# A nanobody interface on a Burkholderiales cupin protein

Target, a cupin domain-containing protein from Burkholderiales: MPRSQVGMACALYVRDATDCFSDPFAVSFSSDDPWEKRMEHPLPDAPQRFVISHDAETDFKTGGLRDYSAYRDLGVAAATNGLVKAHVIRMIAPFRPELSVRHHHNVQFQWVYCLKGWFETDFEGIGRQRLVAGSCWVQPPGIRHTVVGWSDDCELLEILMPAEHETINDR

Starting nanobody (VHH): EVQLVESGGGLVQAGESLRLSCAASGSLDNILAIGWYRQPPGKQREGVAAIVSSGKIYYAESVKGRFAISKANAKNTVYLQMNSLRPEDTAVYYCKVYQGNNAYWGQGTQVTVSS

Structure prediction before any mutation:
């Protein structure tokens, strides 16, 4: 109970009626207020930082486990202390069926937006879905899927939570 | 910027071979991949073969085993050796390079395979 500041009988309804008339400063006084808890979302310890990523200043990089794509990091993972990863993926080689292995990710959130061209994936229980430029999808955690094609100019924006995660091949 | 000039296209009979060349010039740093794409008559452009910066080579399923991509680094030239050509290989063939955040295309060279 707070507190010395307000008549504490914690006669909740009386305090609520007297303390919380649209006054923004009164909102901070109830520690068990659902509004307060929602506004104080648990975040990583360090403060998040402002970042801008301009296309001309951040290069696509190859490497990692998939040589057929290049990634342009957007600085979001560093700015959010690992809460969110965001990058642009560019397909830089022709699609072949043997490049596609059924897999899933141990993420809490994964969102894909098609920036250019098209990208096609078979989702277990849903079937083949094609993203075209301007379209997006959310991949539920753990959904098994297999990439089945992409266009010659395919670029995707992908956002993931948390920034570090595992991709697990399902053979 | 990178400039790409394709050459080596032409008219051939089914079963014959052709070799395409793509000469690259200009600023050639930070190349992520270079490869060949084609546009058959009335169809969308499709990938044929690519060499990525790691040196790994990718082929489209339709040309695997018949086409071979290679490069001569001293000449800044990429080749596409096309063997056992079929009428369905008829297309305009384009060289494409990915450099940094950009992609550049050549103007294309016509390959026509008669039956």
């Amino acid at each position: 109970m707070p507190r010395s500041q307000v008549g504490m009988a914690c006669a909740l309804y009386v305090r609520d009626a007297t303390d919380c008339f649209s006054d923004p400063f009164a909102v901070s006084f109830s520690s068990d207020d659902p509004w307060e808890k929602r506004m104080e979302h648990p975040l990583p310890d360090a403060p998040q930082r402002f970042v801008i990523s301009h296309d001309a200043e951040t290069d696509f990089k190859t490497g990692g486990l998939r040589d057929y794509s290049a990634y342009r990091d957007l600085g979001v993972a560093a700015a959010t202390n690992g809460l969110v990863k965001a990058h642009v993926i560019r397909m830089i080689a022709p699609f072949r069926p043997e490049l596609s292995v059924r897999h899933h990710h141990n993420v809490q959130f994964q969102w894909v937006y098609c920036l250019k061209g098209w990208f096609e994936t078979d989702f277990e229980g849903i079937g083949r879905q094609r993203l075209v430029a301007g379209s997006c999808w959310v991949q539920p955690p753990g959904i098994r899927h297999t990439v089945v094609g992409w266009s010659d100019d395919c670029e995707l924006l992908e956002i993931l939570m948390p920034a570090e995660h595992e991709t697990i091949n399902d053979r | 910027e990178v400039q790409l000039v394709e050459s080596g296209g032409g008219l051939v009979q089914a079963g014959e071979s052709l070799r395409l060349s793509c000469a690259a010039s200009g600023s050639l740093d930070n190349i992520l991949a270079i490869g060949w794409y084609r546009q058959p008559p009335g169809k969308q452009r499709e990938g044929v073969a690519a060499i990525v910066s790691s040196g790994k080579i990718y082929y489209a399923e339709s040309v695997k085993g018949r086409f071979a991509i290679s490069k001569a680094n001293a000449k800044n030239t990429v080749y596409l050796q096309m063997n056992s050509l079929r009428p369905e290989d008829t297309a305009v063939y384009y060289c494409k390079v990915y450099q940094g955040n950009n992609a550049y295309w050549g103007q294309g060279t016509q390959v026509t395979v008669s039956s």

The site consists largely of target loops: D55 to T62, D67 and Y68, I92 to R96, and D152. Target R72, R90 and E155 lie on strands, and P97 to L99 form a helical turn. The nanobody meets this surface with all three CDRs and part of its framework. Numbering is sequential along each chain, not an antibody scheme.

All structures and effects described here are computed predictions, not measurements. Each candidate is made from and compared with the baseline, the best design up to that point.

## The target's D55 to Y68 stretch and the CDRs facing it

The first candidate is S53->A/N101->T. In CDR2, S53 hydrogen-bonds to target T62, while N101 in CDR3 bonds to the backbone of target D55, T58 and F60. The modelled interaction gets much weaker, and no reliable pose emerges. Alanine lacks serine's hydroxyl and threonine has less reach than asparagine, so either change could be responsible.

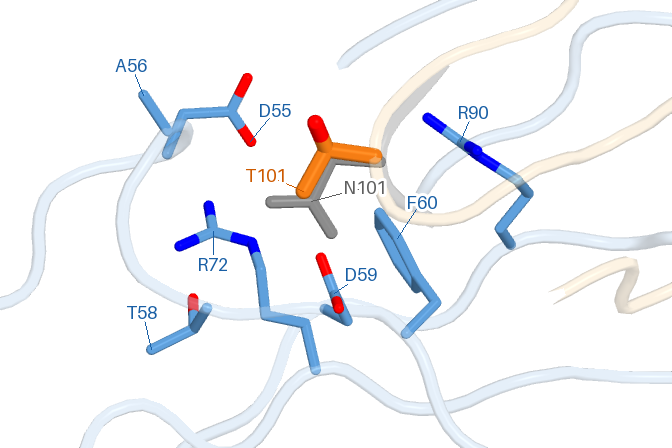
N101->T near target D55, T58 and F60, with the old side chain gray, the new one orange and target residues blue. In every panel, a dashed line is a polar contact in that particular model; the discussion ignores those that don't recur across predictions.

Y58->F/N101->G alters the same CDR3 position along with CDR2's Y58, which rests against target D67, Y68, A93 and L99. Predicted affinity decreases sharply, with the binding arrangement left uncertain. Glycine gives up all side-chain contact at 101, a plausible cause, although the lost tyrosine hydroxyl may also matter.

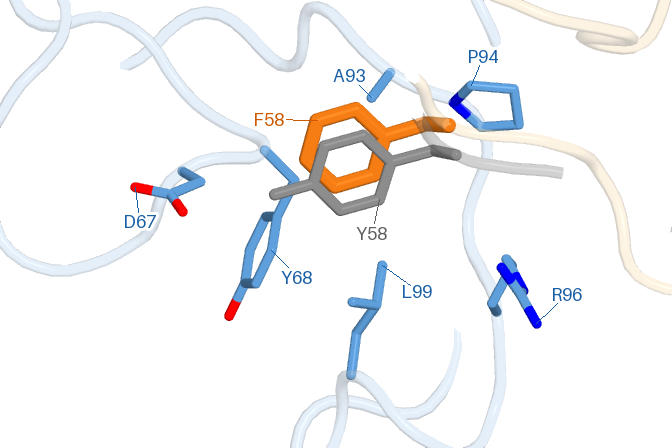
Y58->F among target D67, Y68, A93 and L99.

Y59->F/G100->F involves two lightly engaged residues: Y59 in CDR2 grazes target R96, and G100 in CDR3 brushes target D59, F60 and R90. The pair is predicted to weaken binding, and its placement is unresolved. A ring at 100 may crowd the target or restrict the loop, but this candidate alone cannot separate the changes.

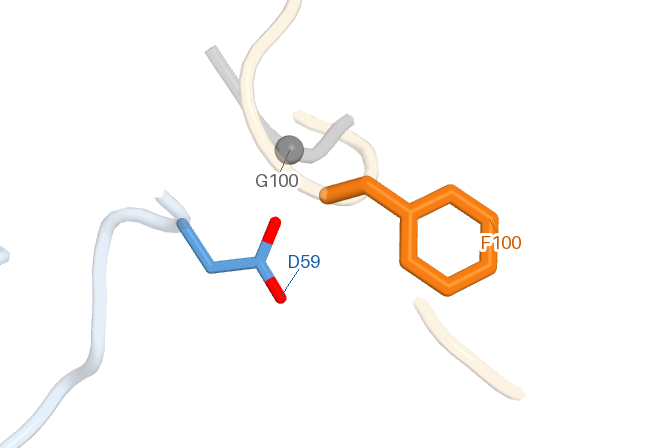
G100->F beside target D59.

In L32->V/K56->L, the original CDR1 leucine lies against target F60 and T62, and the CDR2 lysine against target D67. The changes are predicted to destabilize the complex severely, and no dependable pose is found. Valine may fit poorly at 32, and leucine offers nothing polar to an aspartate.

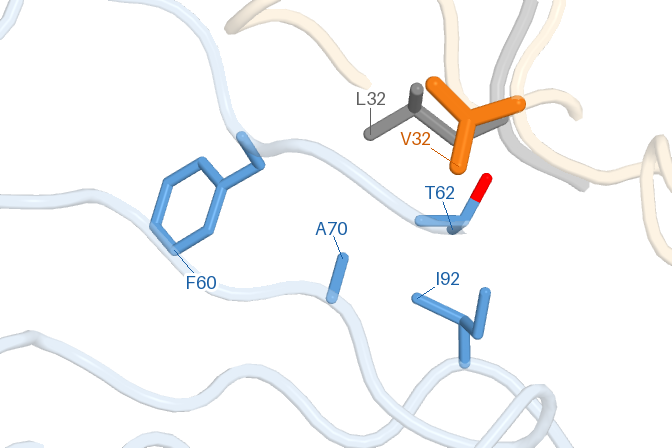
L32->V near target F60 and T62.

Y59->F next appears alone, removing the hydroxyl from the residue that grazes target R96. Predicted affinity is essentially unchanged. The phenylalanine makes only glancing contact with target F95 and R96, so the hydroxyl seems dispensable. This points to G100->F as the likely source of the earlier loss.

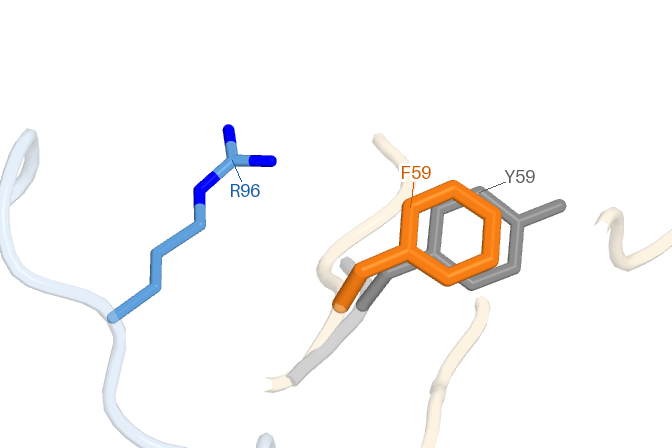
Y59->F beside target R96.

N101->D/N102->S changes the asparagine that bonds to the target backbone and its CDR3 neighbor, which only skims target R90. The modelled interaction becomes far weaker, with no trustworthy pose. Aspartate cannot donate side-chain hydrogen bonds and would put negative charge near target D55 and D59. That is a likely explanation, though the serine's effect is not isolated.

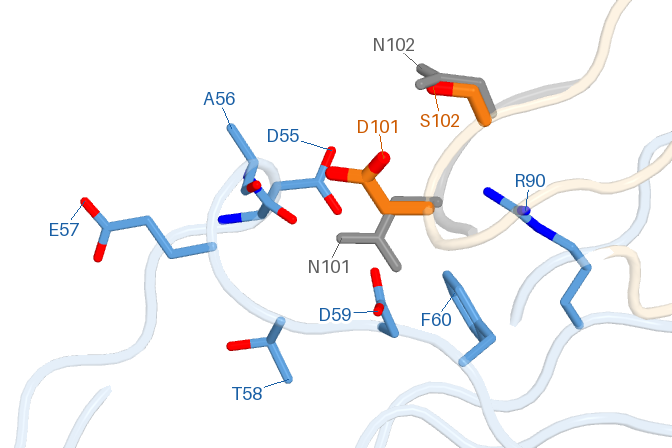
N101->D/N102->S near target D55, D59, F60 and R90.

## Around target I92 and D67

L32->N/Y98->F replaces the leucine against target F60 and T62, and a CDR3 tyrosine that lies on target R90 and I92 while bonding to the backbone of target M91 and D152. Predicted affinity increases, and this candidate becomes the baseline. N32 hydrogen-bonds to the target F60 backbone and keeps the T62 contact. F98 retains the ring's packing without the hydroxyl's bonds. The new backbone bond may outweigh those losses, but neither change is tested alone.

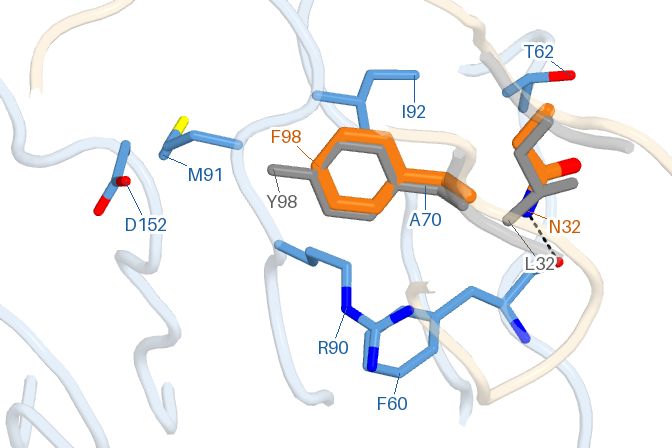
L32->N/Y98->F with target F60, T62, R90, M91, I92 and D152.

K56->H puts an imidazole in place of the lysine that leans on target D67. The modelled interaction stays about as strong, and the lysine is kept. Histidine still touches D67, which also gains contact with binder V52 and a hydrogen bond from binder Y58. Binder K64 loses its contact with target R96, and these shifts may roughly cancel.

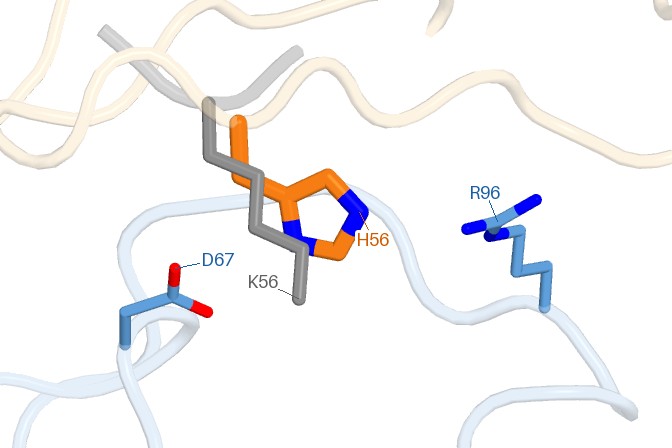
K56->H with target D67 and R96.

V52->G removes a CDR2 side chain that sits against target I92. This single change is predicted to weaken binding greatly, and the complex has no well-defined pose. Valine probably supplies important hydrophobic cover for I92, and glycine may also loosen the CDR2 backbone.

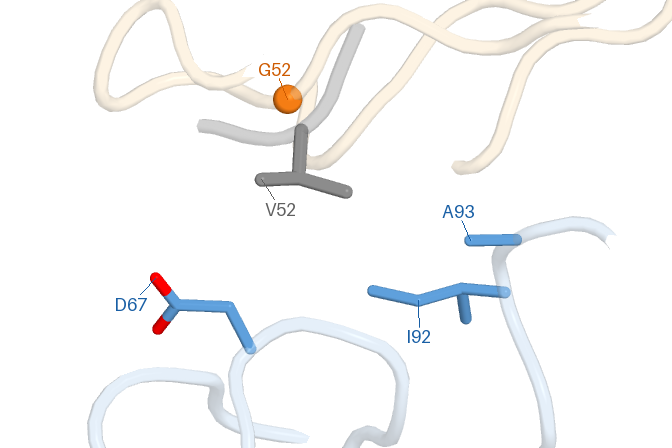
V52->G near target D67, I92 and A93, with the variant laid onto the earlier design's pose.

S54->T adds a methyl group to the CDR2 serine that hydrogen-bonds to target D67. Predicted affinity hardly moves, so the serine stays. Threonine loses the bond and only brushes target T62, G63 and D67, suggesting that this particular bond contributes little.

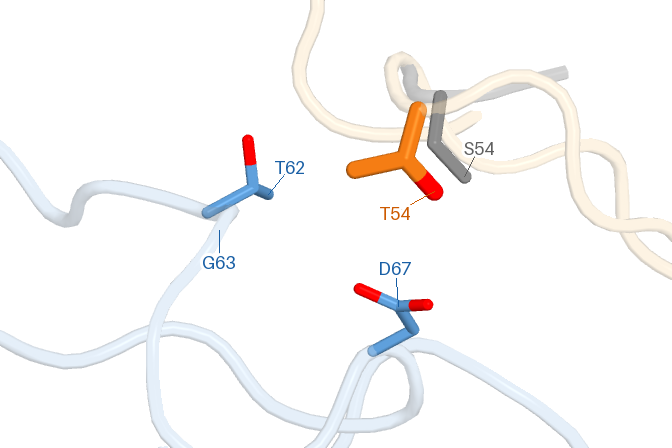
S54->T near target T62, G63 and D67.

## Around target R90 and A93

F98->P/G100->A alters the ring on target R90 and I92 and the glycine close to target D59 and F60. The predicted complex is strongly destabilized, and the nanobody cannot be placed with confidence. Proline removes the aromatic surface, and both changes restrict the backbone, so lost packing and a distorted CDR3 are each plausible.

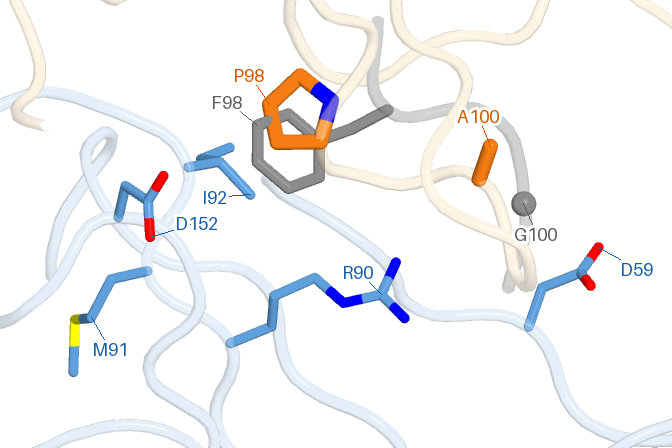
F98->P/G100->A near target D59, R90 and I92, with the variant laid onto the earlier design's pose.

A103->Q lengthens a CDR3 residue that has no consistent contact with the target. The change is predicted to strengthen binding and is carried forward. Glutamine reaches target R90, and this added contact probably explains the gain. Elsewhere, binder E61 now touches target P97, while binder K64 loses contact with target R96 and binder K96 loses its bond to the target D152 backbone.

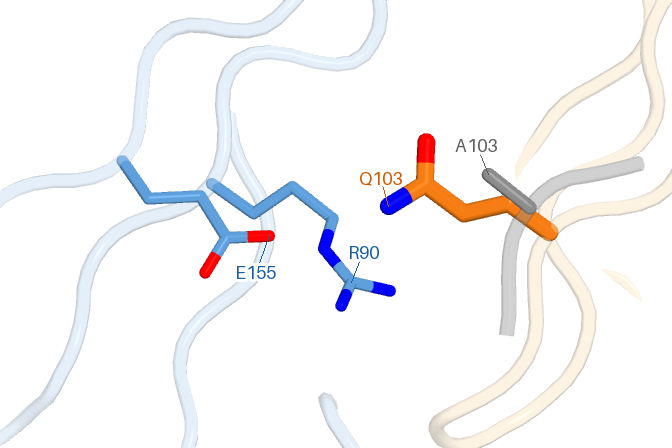
A103->Q with target R90 and E155.

Y59->I/N101->L makes two positions aliphatic. In this baseline, Y59 skirts target P94 to R96, and the N101 side chain bonds to target D55 and the backbone of D55 and T58. Predicted affinity falls steeply, and the nanobody adopts a different pose. I59 has no stable target contact, while L101 lies against target E57, F60 and R90. Leucine's inability to bond to D55 may contribute, though the isoleucine could share responsibility.

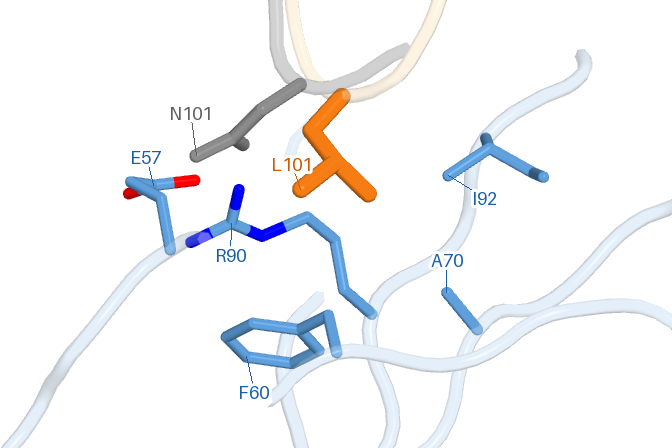
N101->L near target E57, F60 and R90, with the old binder laid onto the new pose.

Y58->G strips out the CDR2 ring that spans target D67, Y68, A93, P94 and L99. The modelled interaction gets much weaker, and no convincing pose remains. As the only change, it implicates position 58 directly, probably because the ring fills a broad, partly hydrophobic patch that glycine leaves empty.

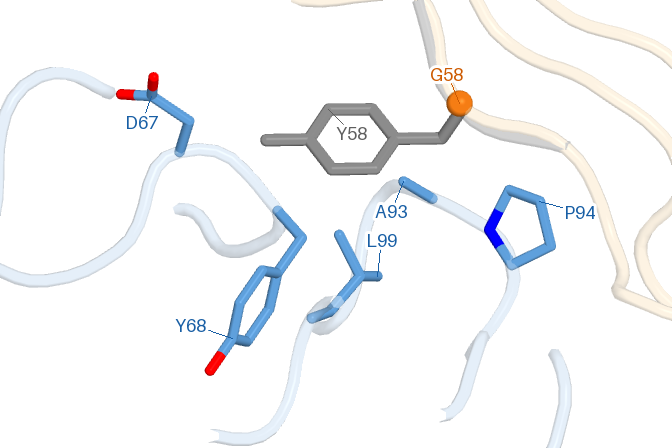
Y58->G among target D67, Y68, A93, P94 and L99, with the variant laid onto the earlier design's pose.

## Target D55, F60 and their surroundings

K56->N/N101->Y replaces the lysine, which now forms a salt bridge with target D67, and the asparagine bonded to target D55 and T58. The pair is predicted to stabilize the complex and becomes the baseline. Y101 hydrogen-bonds to target D55, packs against D55, A56, F60 and R72, and keeps the backbone bonds to target D59 and R90.

N56 hydrogen-bonds to target D67, as does binder Y58, which loses contact with target P94. Binder V52 and S54 also close in on D67. Tyrosine may help by combining a hydrogen-bond donor with a broad surface, but the gain could equally come from the contacts around D67.

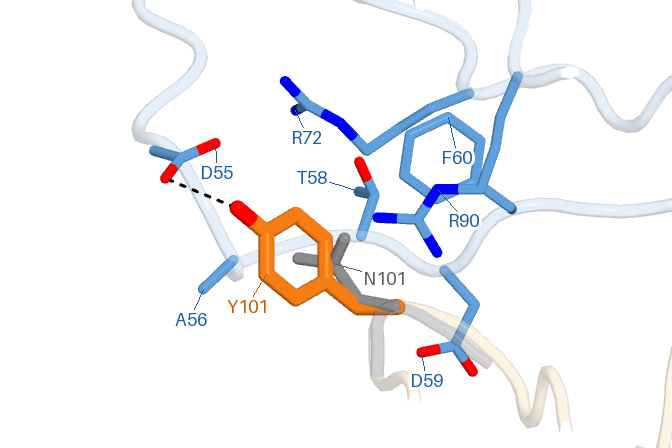
N101->Y among target D55, A56, F60, R72 and R90.

A33->V/G100->D enlarges two small residues. A33 in CDR1 touches target I92, and G100 now shares a backbone hydrogen bond with target F60. Predicted affinity decreases markedly, and the pose is indeterminate. Valine may crowd I92, while aspartate could disturb the close backbone pairing and repel target D59.

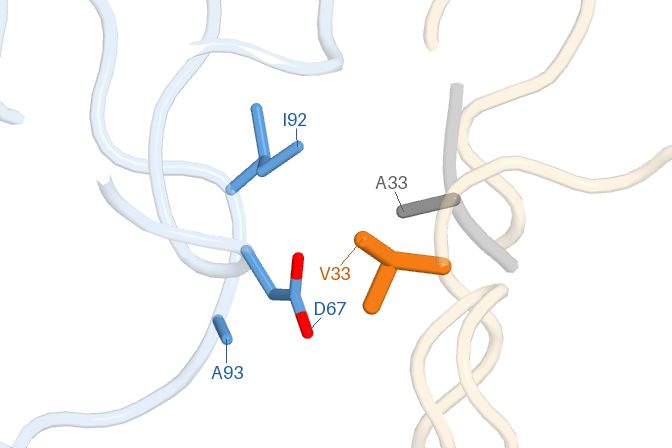
A33->V near target D67, I92 and A93.

G100->D/Y101->M changes that glycine together with the tyrosine that bonds to target D55 and rests on F60 and R72. Binding is predicted to weaken drastically, with no credible pose. Methionine lacks both the ring and the hydroxyl. Every replacement of G100 accompanies a loss, which suggests a need for glycine, although none is made alone.

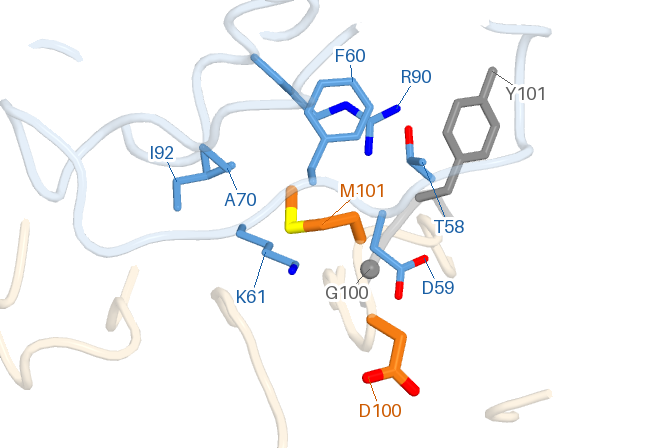
G100->D/Y101->M near target D59, F60 and R90, with the variant laid onto the earlier design's pose.

## The resulting design

The best design overall carries L32->N/K56->N/Y98->F/N101->Y/A103->Q. Its predicted binding is far stronger than that of the starting nanobody, and its interface is modelled with confidence.

Final sequence: EVQLVESGGGLVQAGESLRLSCAASGSLDNINAIGWYRQPPGKQREGVAAIVSSGNIYYAESVKGRFAISKANAKNTVYLQMNSLRPEDTAVYYCKVFQGYNQYWGQGTQVTVSS

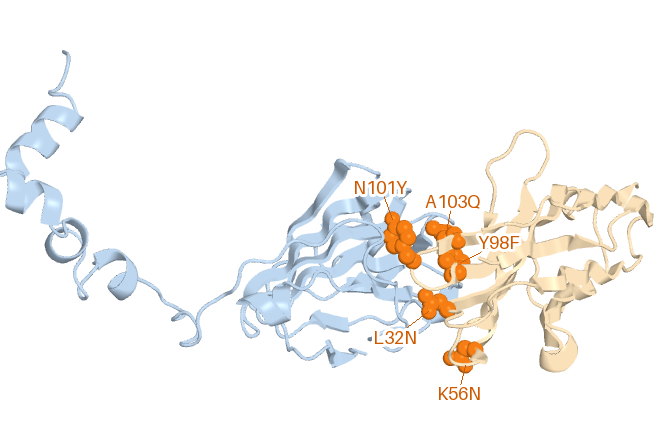
The final complex, with the target pale blue, the binder pale orange and side chains that differ from the start as orange spheres.

## What the target wants from a binder

The predictions favor hydrophobic cover over target I92, A93 and L99. Binder V52 and Y58 have the clearest support, since removing either side chain alone greatly weakens the modelled interaction. A small residue at 33 and an aromatic ring at 98 complete this patch, and glutamine at 103 adds a favorable contact with target R90.

Along the target's D55 to T62 loop, the favored arrangement is asparagine at 32 and glycine at 100, both bonding to the F60 backbone, with serine at 53 bonding to T62. Position 101 appears to suit a residue that both packs and donates a hydrogen bond to D55, as tyrosine does. These preferences are less certain because they come from paired changes. Target D67 accepts several polar partners at binder position 56, with no apparent need for a salt bridge, and conservative changes at 54 and 59 make little difference.

The predictions argue against glycine at 52 or 58 and, more tentatively, against proline at 98, added bulk at 33 or 100, purely nonpolar residues at 101, and negative charge facing target D55 and D59.